# Designing an antibody against an Ltp-like HTH domain protein

The target was a putative host cell surface-exposed lipoprotein from Actinomycetes, an Ltp-like HTH region domain-containing protein.

Target sequence: MKAAVEAEAKEKAEAEEKLAAEAEAKEELESGTTSQQNARRLAENYLEYSAFPRKSLISQLKYEGFSVKDATWALDHMSVDRNAQAAASAKNYLEYTAFSQKSLTEQLIYEGFTPKQATYGVSKTGL

Starting Fv, with heavy (HC) and light (LC) chains each numbered sequentially: VH: EVQLLESGGGLVQPGGSLRLSCAASGLDDVKYYTTWVRQAPGKGLEWVSGITEHGGITYYADSVKGRFTISRDNSKNTLYLQMNSLRAEDTAVYYCAKRNLYLRYIYYWGQGTLVTVSS VL: DIQMTQSPSSLSASVGDRVTITCRSSQGKKNYVAWYQQKPEKAPQSLIYATRLLVSGVPSRFSGSGSGTDFTLTISNLQPEDFATYYCQQSTIFFSTFGGGTKVEIK

Predicted structure:
């Protein structure tokens, strides 16, 4: 019991150290301006909170005062599964209202998902 | 920069009707869920209704369901609230608001229009 | 039917004080809690979204925290312009509920 708790704590500490080292190496390889790095950090915070299509996330960063260039850089230097974002968005809509497959796909495309992403996302809902 | 201006408030008898309008000016690329929020005199904020910018999907607070209808005219960039069967408890300042669709907080508030329901 | 219980309903404080306002949701949901400030005869203004993120231009003396059902707004080093009424809000994608408000007054 105590040994397992100590092993878990050590494993967590090692995971945190590895994550910090990986983040530092990524910044060295992908160094951007301070503005670009701030745009990326804000986009990461937004994606922890809500599913976003790429186009709408760029628009959101522009609203916050970032240039299109810096917002685009930020999204190009992130690892984002955009199909998974479309699926999460589709499921969230269905929690609160009924959609046909066609109308949900059209809604996701309106929001800025590509037709492929929207079709994929709706396919994961069981519609 | 988006600006919102409400109109159509006034004094009305119980059982009467009013139609509120909210004219929006300015544009951005952010996606919104557009809403009405009201505040009775000396009281807090109460969400009333919302509508999506495309598809026209509408939702209502239980207190107004069946009596109020939210709608929009995209050609005029205008939001409406048709209020029927008005009651004294509907007396409030009514705010038009644009809420961020994803982040779910209100980006823009109008200045409000007063609706008074009194005999 | 989410309800937001906000407390206290009012408080008195002095410039420089640290004040804390709480909201409790009747149901645990994700961090879709926002905070608003309203001065007399004016529309509300947004302060915090996603429980802890500051709206652009909001002073860093405002902070938000919480999880599950309990959420707080903290104002450190209270300034004269911070005397106002504060509201929390929880939202689903389509429905919103506001707390009852907290009036912060000069002591």

All structures and outcomes here were predicted by a model, and none was measured.

## The second CDR loops and their neighbours

Round 1 combined HC Y59F and LC A50Q. HC Y59 hydrogen-bonded to target T97 and the backbone of target Y96, while LC A50 rested against target Y49. Predicted affinity was lower. Both replacements still touched the target, but phenylalanine lacks the hydroxyl for those bonds, and glutamine may have crowded a small site. Either could have been responsible.

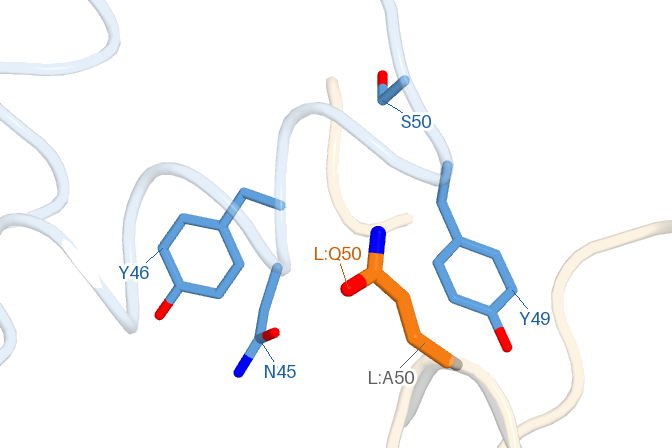
LC A50Q near target Y46 and Y49, with the old side chain gray, the new one orange and target residues blue. Dashes in these pictures mark polar contacts in a single prediction; the description keeps to bonds found in a majority of the models.

Round 2 tried HC D29A/H54W. HC D29 formed a salt bridge with target K62, and HC H54 lay against target Y110. The predicted loss was large, and the model could not place the antibody reliably. Removing the charge pair or adding a bulky tryptophan might explain it.

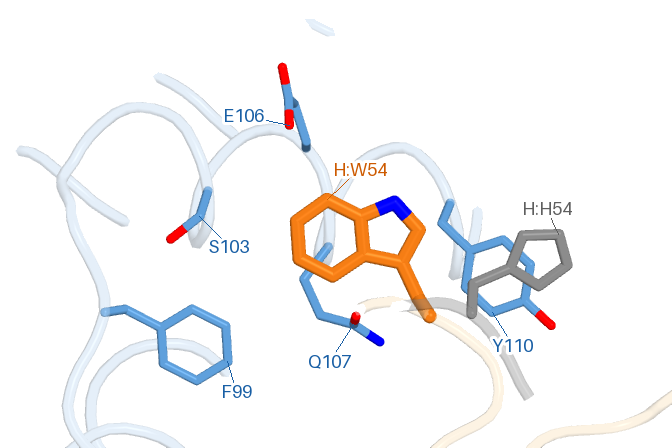
HC H54W, overlaid on the earlier design's pose, near target Q107 and Y110.

In round 3, LC N31I/F94L replaced an asparagine that grazed target Y49 and a phenylalanine against target Y93 and Y96. Predicted affinity held steady. LC I31 made no lasting contact, while LC L94 kept both tyrosines and reached target T97, suggesting that an aromatic ring was optional there.

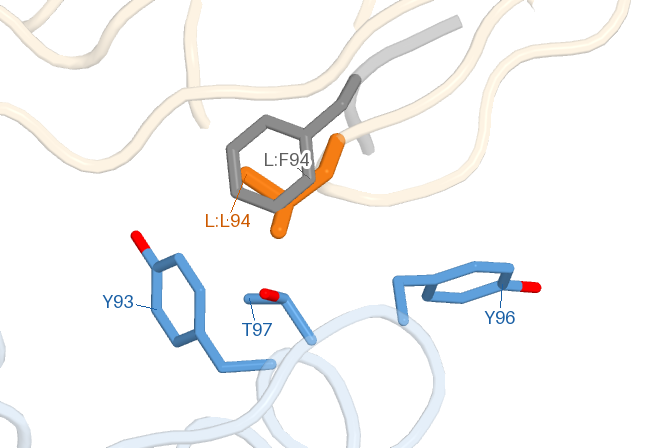
LC F94L beside target Y93, Y96 and T97.

Round 4 paired HC D29Y, at the salt bridge to target K62, with LC Y49V, at a framework tyrosine that touched and hydrogen-bonded to target Y46. The predicted effect was strongly negative, leaving no trustworthy binding mode. Neither replacement could reproduce the old polar interaction, a plausible cause.

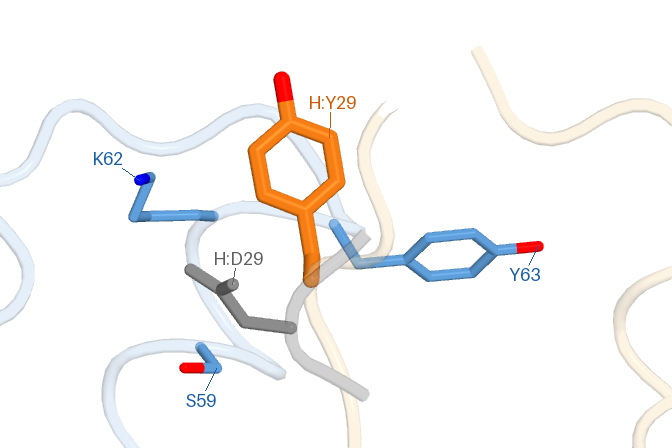
HC D29Y near target S59, K62 and Y63.

## Across the heavy-chain loops

Round 5 introduced HC K31I/R104Y. The lysine lay against target Y110, and the arginine only brushed target N92. The result was a predicted gain, and this became the best design so far. HC I31 touched target Y110 and E111, while HC Y104 met target Y49, hydrogen-bonding to it through the backbone. HC D29 also picked up target S59, though some contacts elsewhere vanished. Trading flexible, charged side chains for more hydrophobic ones may have improved packing, but neither mutation was tested alone.

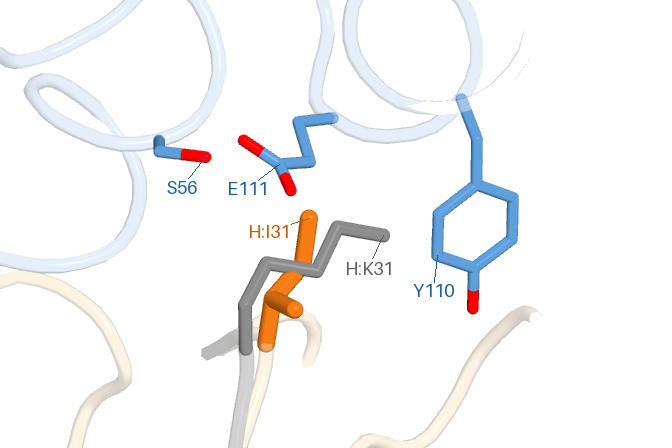
HC K31I beside target Y110 and E111.

Round 6 made HC V30Y/E53L/H54V/Y108M on this new design. In order, the old residues touched target S59, Y110 (lightly), Q107 and Y110, and Y63. The predicted effect was negative. HC L53 and V54 both met target Y110, but HC Y30 only skimmed the surface and HC M108 lost target Y63. The thinner coverage probably outweighed any benefit.

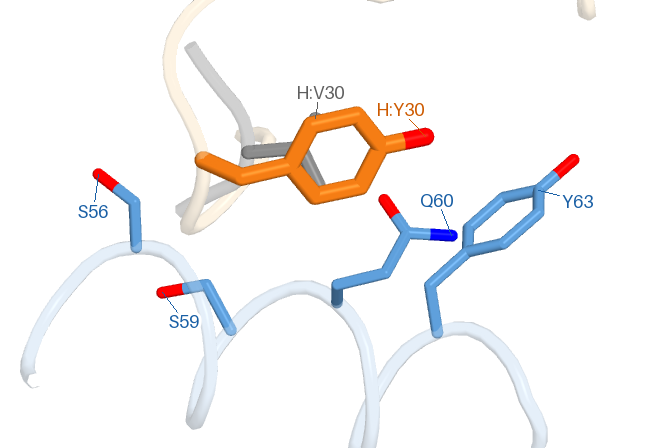
HC V30Y near target S56, S59 and Y63.

Round 7 tested HC Y59F/Y105W. HC Y59 now leaned on target Y96 and hydrogen-bonded to T97, while HC Y105 grazed target Y63 and E64. There was no clear predicted change. HC F59 touched target Y96 and T97, and HC W105 found no stable partner. The hydroxyl at HC 59 seemed dispensable here, which shifted suspicion for round 1 toward LC A50Q.

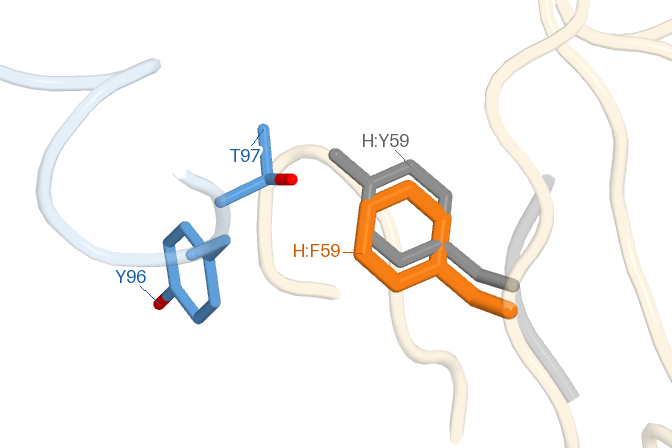
HC Y59F beside target Y96 and T97.

Round 8 brought HC Y102F/Y107D. HC Y102 sat among target F52, P53, S56 and E111, hydrogen-bonding to E111 and, through its backbone, to target S50. HC Y107 touched target Q60 and Y63 and hydrogen-bonded to Q60. Predicted affinity was higher, and both mutations were carried forward. HC F102 kept everything except the bond to target E111, so the ring apparently mattered more than its hydroxyl. HC D107 hydrogen-bonded to target Y63, which HC D28 and V30 now also touched, perhaps because the smaller residue let them settle closer.

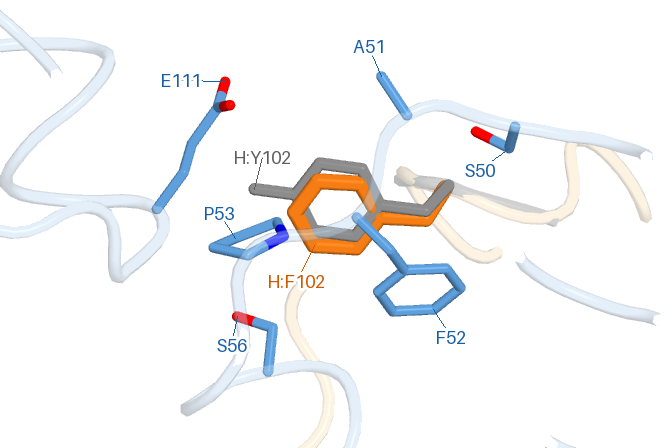
HC Y102F among target S50, F52, P53, S56 and E111.

## Around target Y96 and Y110

Round 9 combined HC H54F and LC I93L. The histidine contacted target Q107 and Y110, and the isoleucine target Y93 and Y96. The predicted effect was neutral. HC F54 additionally reached target E106, and LC L93 target N92, but contacts with target Y63 and T97 slipped elsewhere, possibly cancelling the benefit.

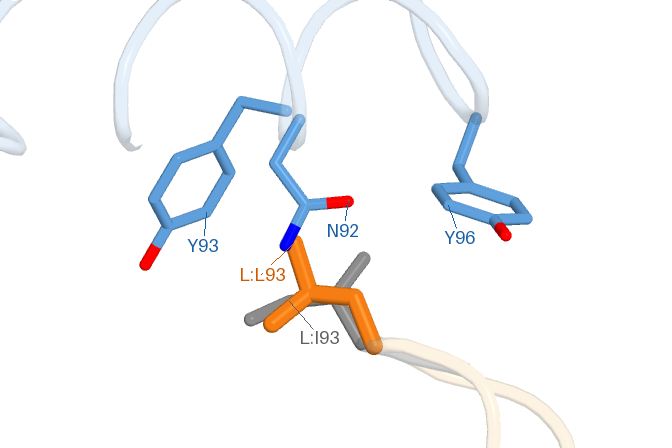
LC I93L beside target N92, Y93 and Y96.

Round 10 paired HC H54F, again at target Q107 and Y110, with LC R52K, whose arginine by now only brushed target N45. Predicted affinity was essentially unchanged. HC F54 again extended to target E106, and LC K52 had no persistent contact. A broader footprint evidently did not guarantee a gain.

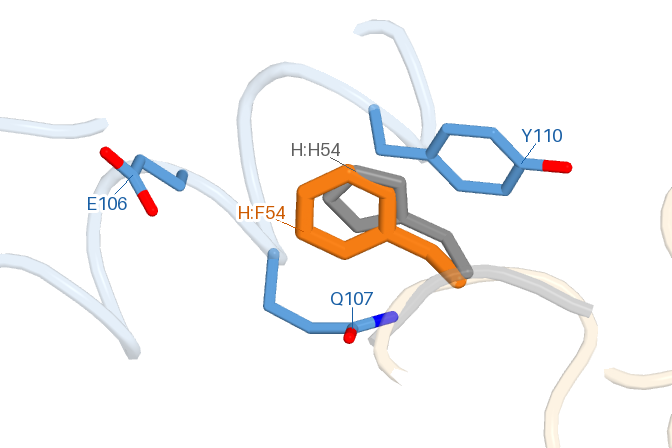
HC H54F beside target E106, Q107 and Y110.

## The central site and its flanks

Round 11 joined HC D29Q/F102W with LC T92N/I93Y. The HC residues held target K62 and the site around target F52, respectively; both LC residues touched target Y96, and LC I93 also target Y93. A large predicted loss followed. HC W102 kept the old contacts, but HC Q29 reduced the salt bridge to a hydrogen bond. LC N92 drew back from target Y96, and LC Y93 exchanged target Y93 for target N92. The missing charge and poorer packing on the tyrosines were both plausible causes.

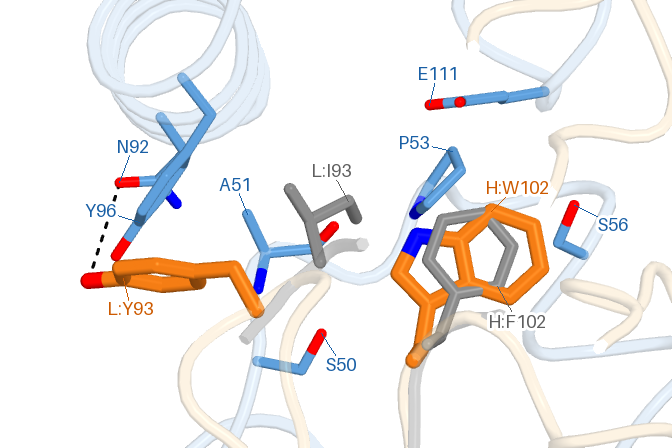
HC F102W and LC I93Y, with target P53, S56, N92, Y96 and E111.

Round 12 made HC Y32G and LC Y32E. The HC tyrosine grazed target Y63, and the LC tyrosine rested on target Y49. Predicted affinity fell. HC G32 made no lasting contact and may have loosened its loop. LC E32 still met target Y49, but put an acid near target E48, probably a poor substitute for a ring.

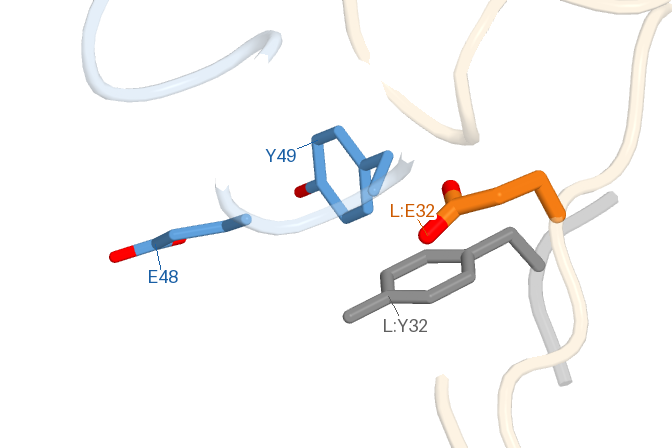
LC Y32E near target E48 and Y49.

Round 13 tried HC D29E and LC R52K, at the salt bridge to target K62 and the light touch on target N45. Predicted affinity stayed level. LC K52 again lacked a partner, while HC E29 preserved the bridge, suggesting that charge counted more than length.

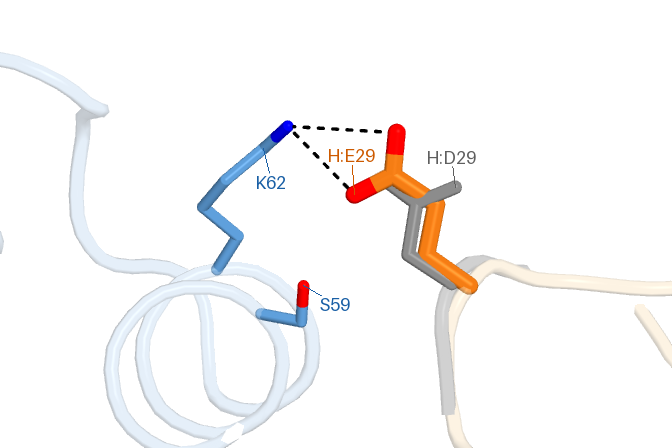
HC D29E near target S59 and K62.

Round 14 combined HC F102M, in the site around target F52 and P53, with LC L53D, where leucine contacted target Y46. The predicted effect was sharply negative, and no dependable complex emerged. Methionine may have filled the site less well than a ring, or aspartate may have been costly to bury against tyrosine.

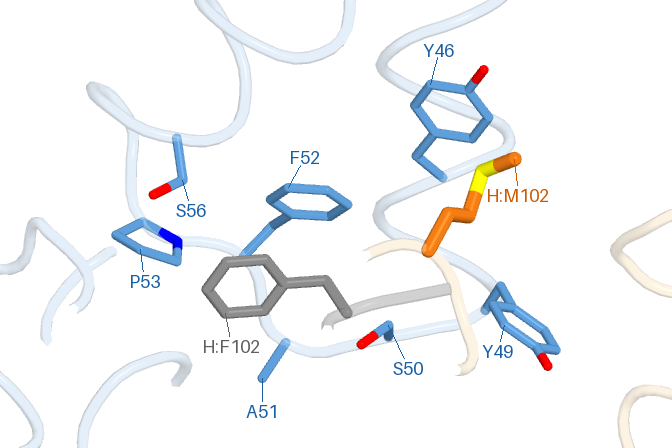
HC F102M, overlaid on the earlier design's pose, near target S50, F52, P53 and S56.

Round 15 put HC H54F/D107A together with LC T51Q/I93L. HC H54 touched target Q107 and Y110, HC D107 hydrogen-bonded to target Y63, LC T51 had no regular partner, and LC I93 met target Y93 and Y96. This gave a predicted gain and was kept. HC F54 and LC L93 repeated their round 9 contacts, and HC A107 only skimmed target Y63. LC Q51 reached target Y49, whose backbone gained a hydrogen bond from LC K30. Since round 9 was neutral, the gain probably involved HC D107A, LC T51Q or both.

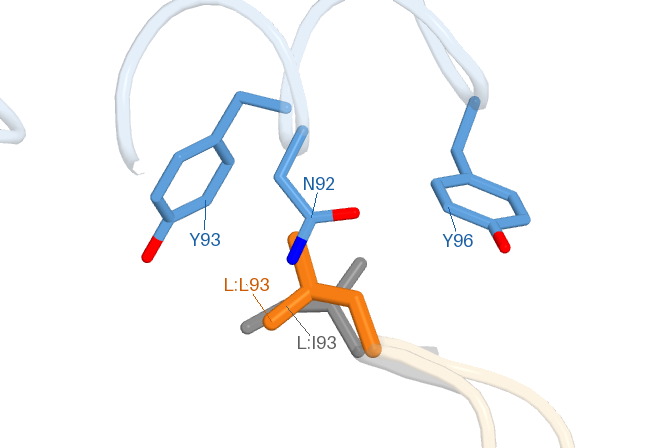
LC I93L next to target N92, Y93 and Y96.

## The whole interface

The round 15 design was the best overall, with a confidently modelled interface and a large predicted gain over the start. It carried HC K31I/H54F/Y102F/R104Y/Y107A and LC T51Q/I93L.

Final sequence: VH: EVQLLESGGGLVQPGGSLRLSCAASGLDDVIYYTTWVRQAPGKGLEWVSGITEFGGITYYADSVKGRFTISRDNSKNTLYLQMNSLRAEDTAVYYCAKRNLFLYYIAYWGQGTLVTVSS VL: DIQMTQSPSSLSASVGDRVTITCRSSQGKKNYVAWYQQKPEKAPQSLIYAQRLLVSGVPSRFSGSGSGTDFTLTISNLQPEDFATYYCQQSTLFFSTFGGGTKVEIK

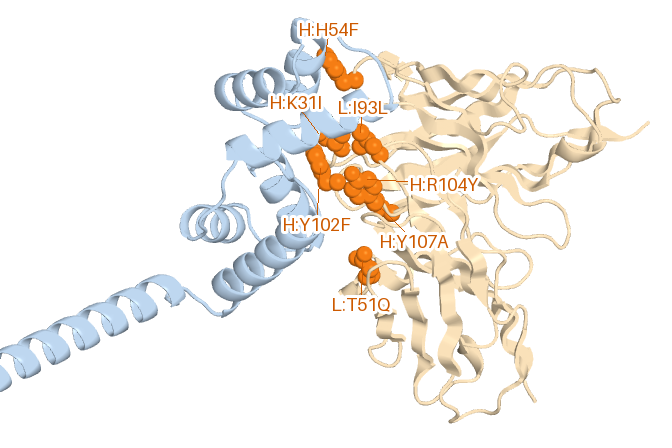
The final complex, with the target pale blue, the binder pale orange and side chains that differ from the start as orange spheres.

Because mutations always came in groups, preferences at single positions remain inferences. The predictions favored a heavy chain with phenylalanine or tyrosine at HC 102 against target F52 and P53, supported by HC L103 and by HC N100 bonding to target Q60. They also favored an acid at HC 29 facing target K62: every variant without one suffered a large predicted loss.

Elsewhere, they favored covering the target's tyrosines with rings and hydrophobic side chains. Target Y46 took LC Y49 and L53, target Y49 took LC Y32 and A50 with Q51 alongside, and target Y63 took HC V30 and Y108. Target Y93 and Y96 accepted isoleucine or leucine at LC 93 and phenylalanine or leucine at LC 94. Target Y110 suited HC I31, with histidine or phenylalanine at HC 54. Small residues at HC 107 accompanied predicted gains.

The changes to avoid, on these predictions, were removing the HC 29 acid, stripping rings from the tyrosine contacts, placing acids at LC 32 or 53, and crowding HC 54 or 102 with tryptophan.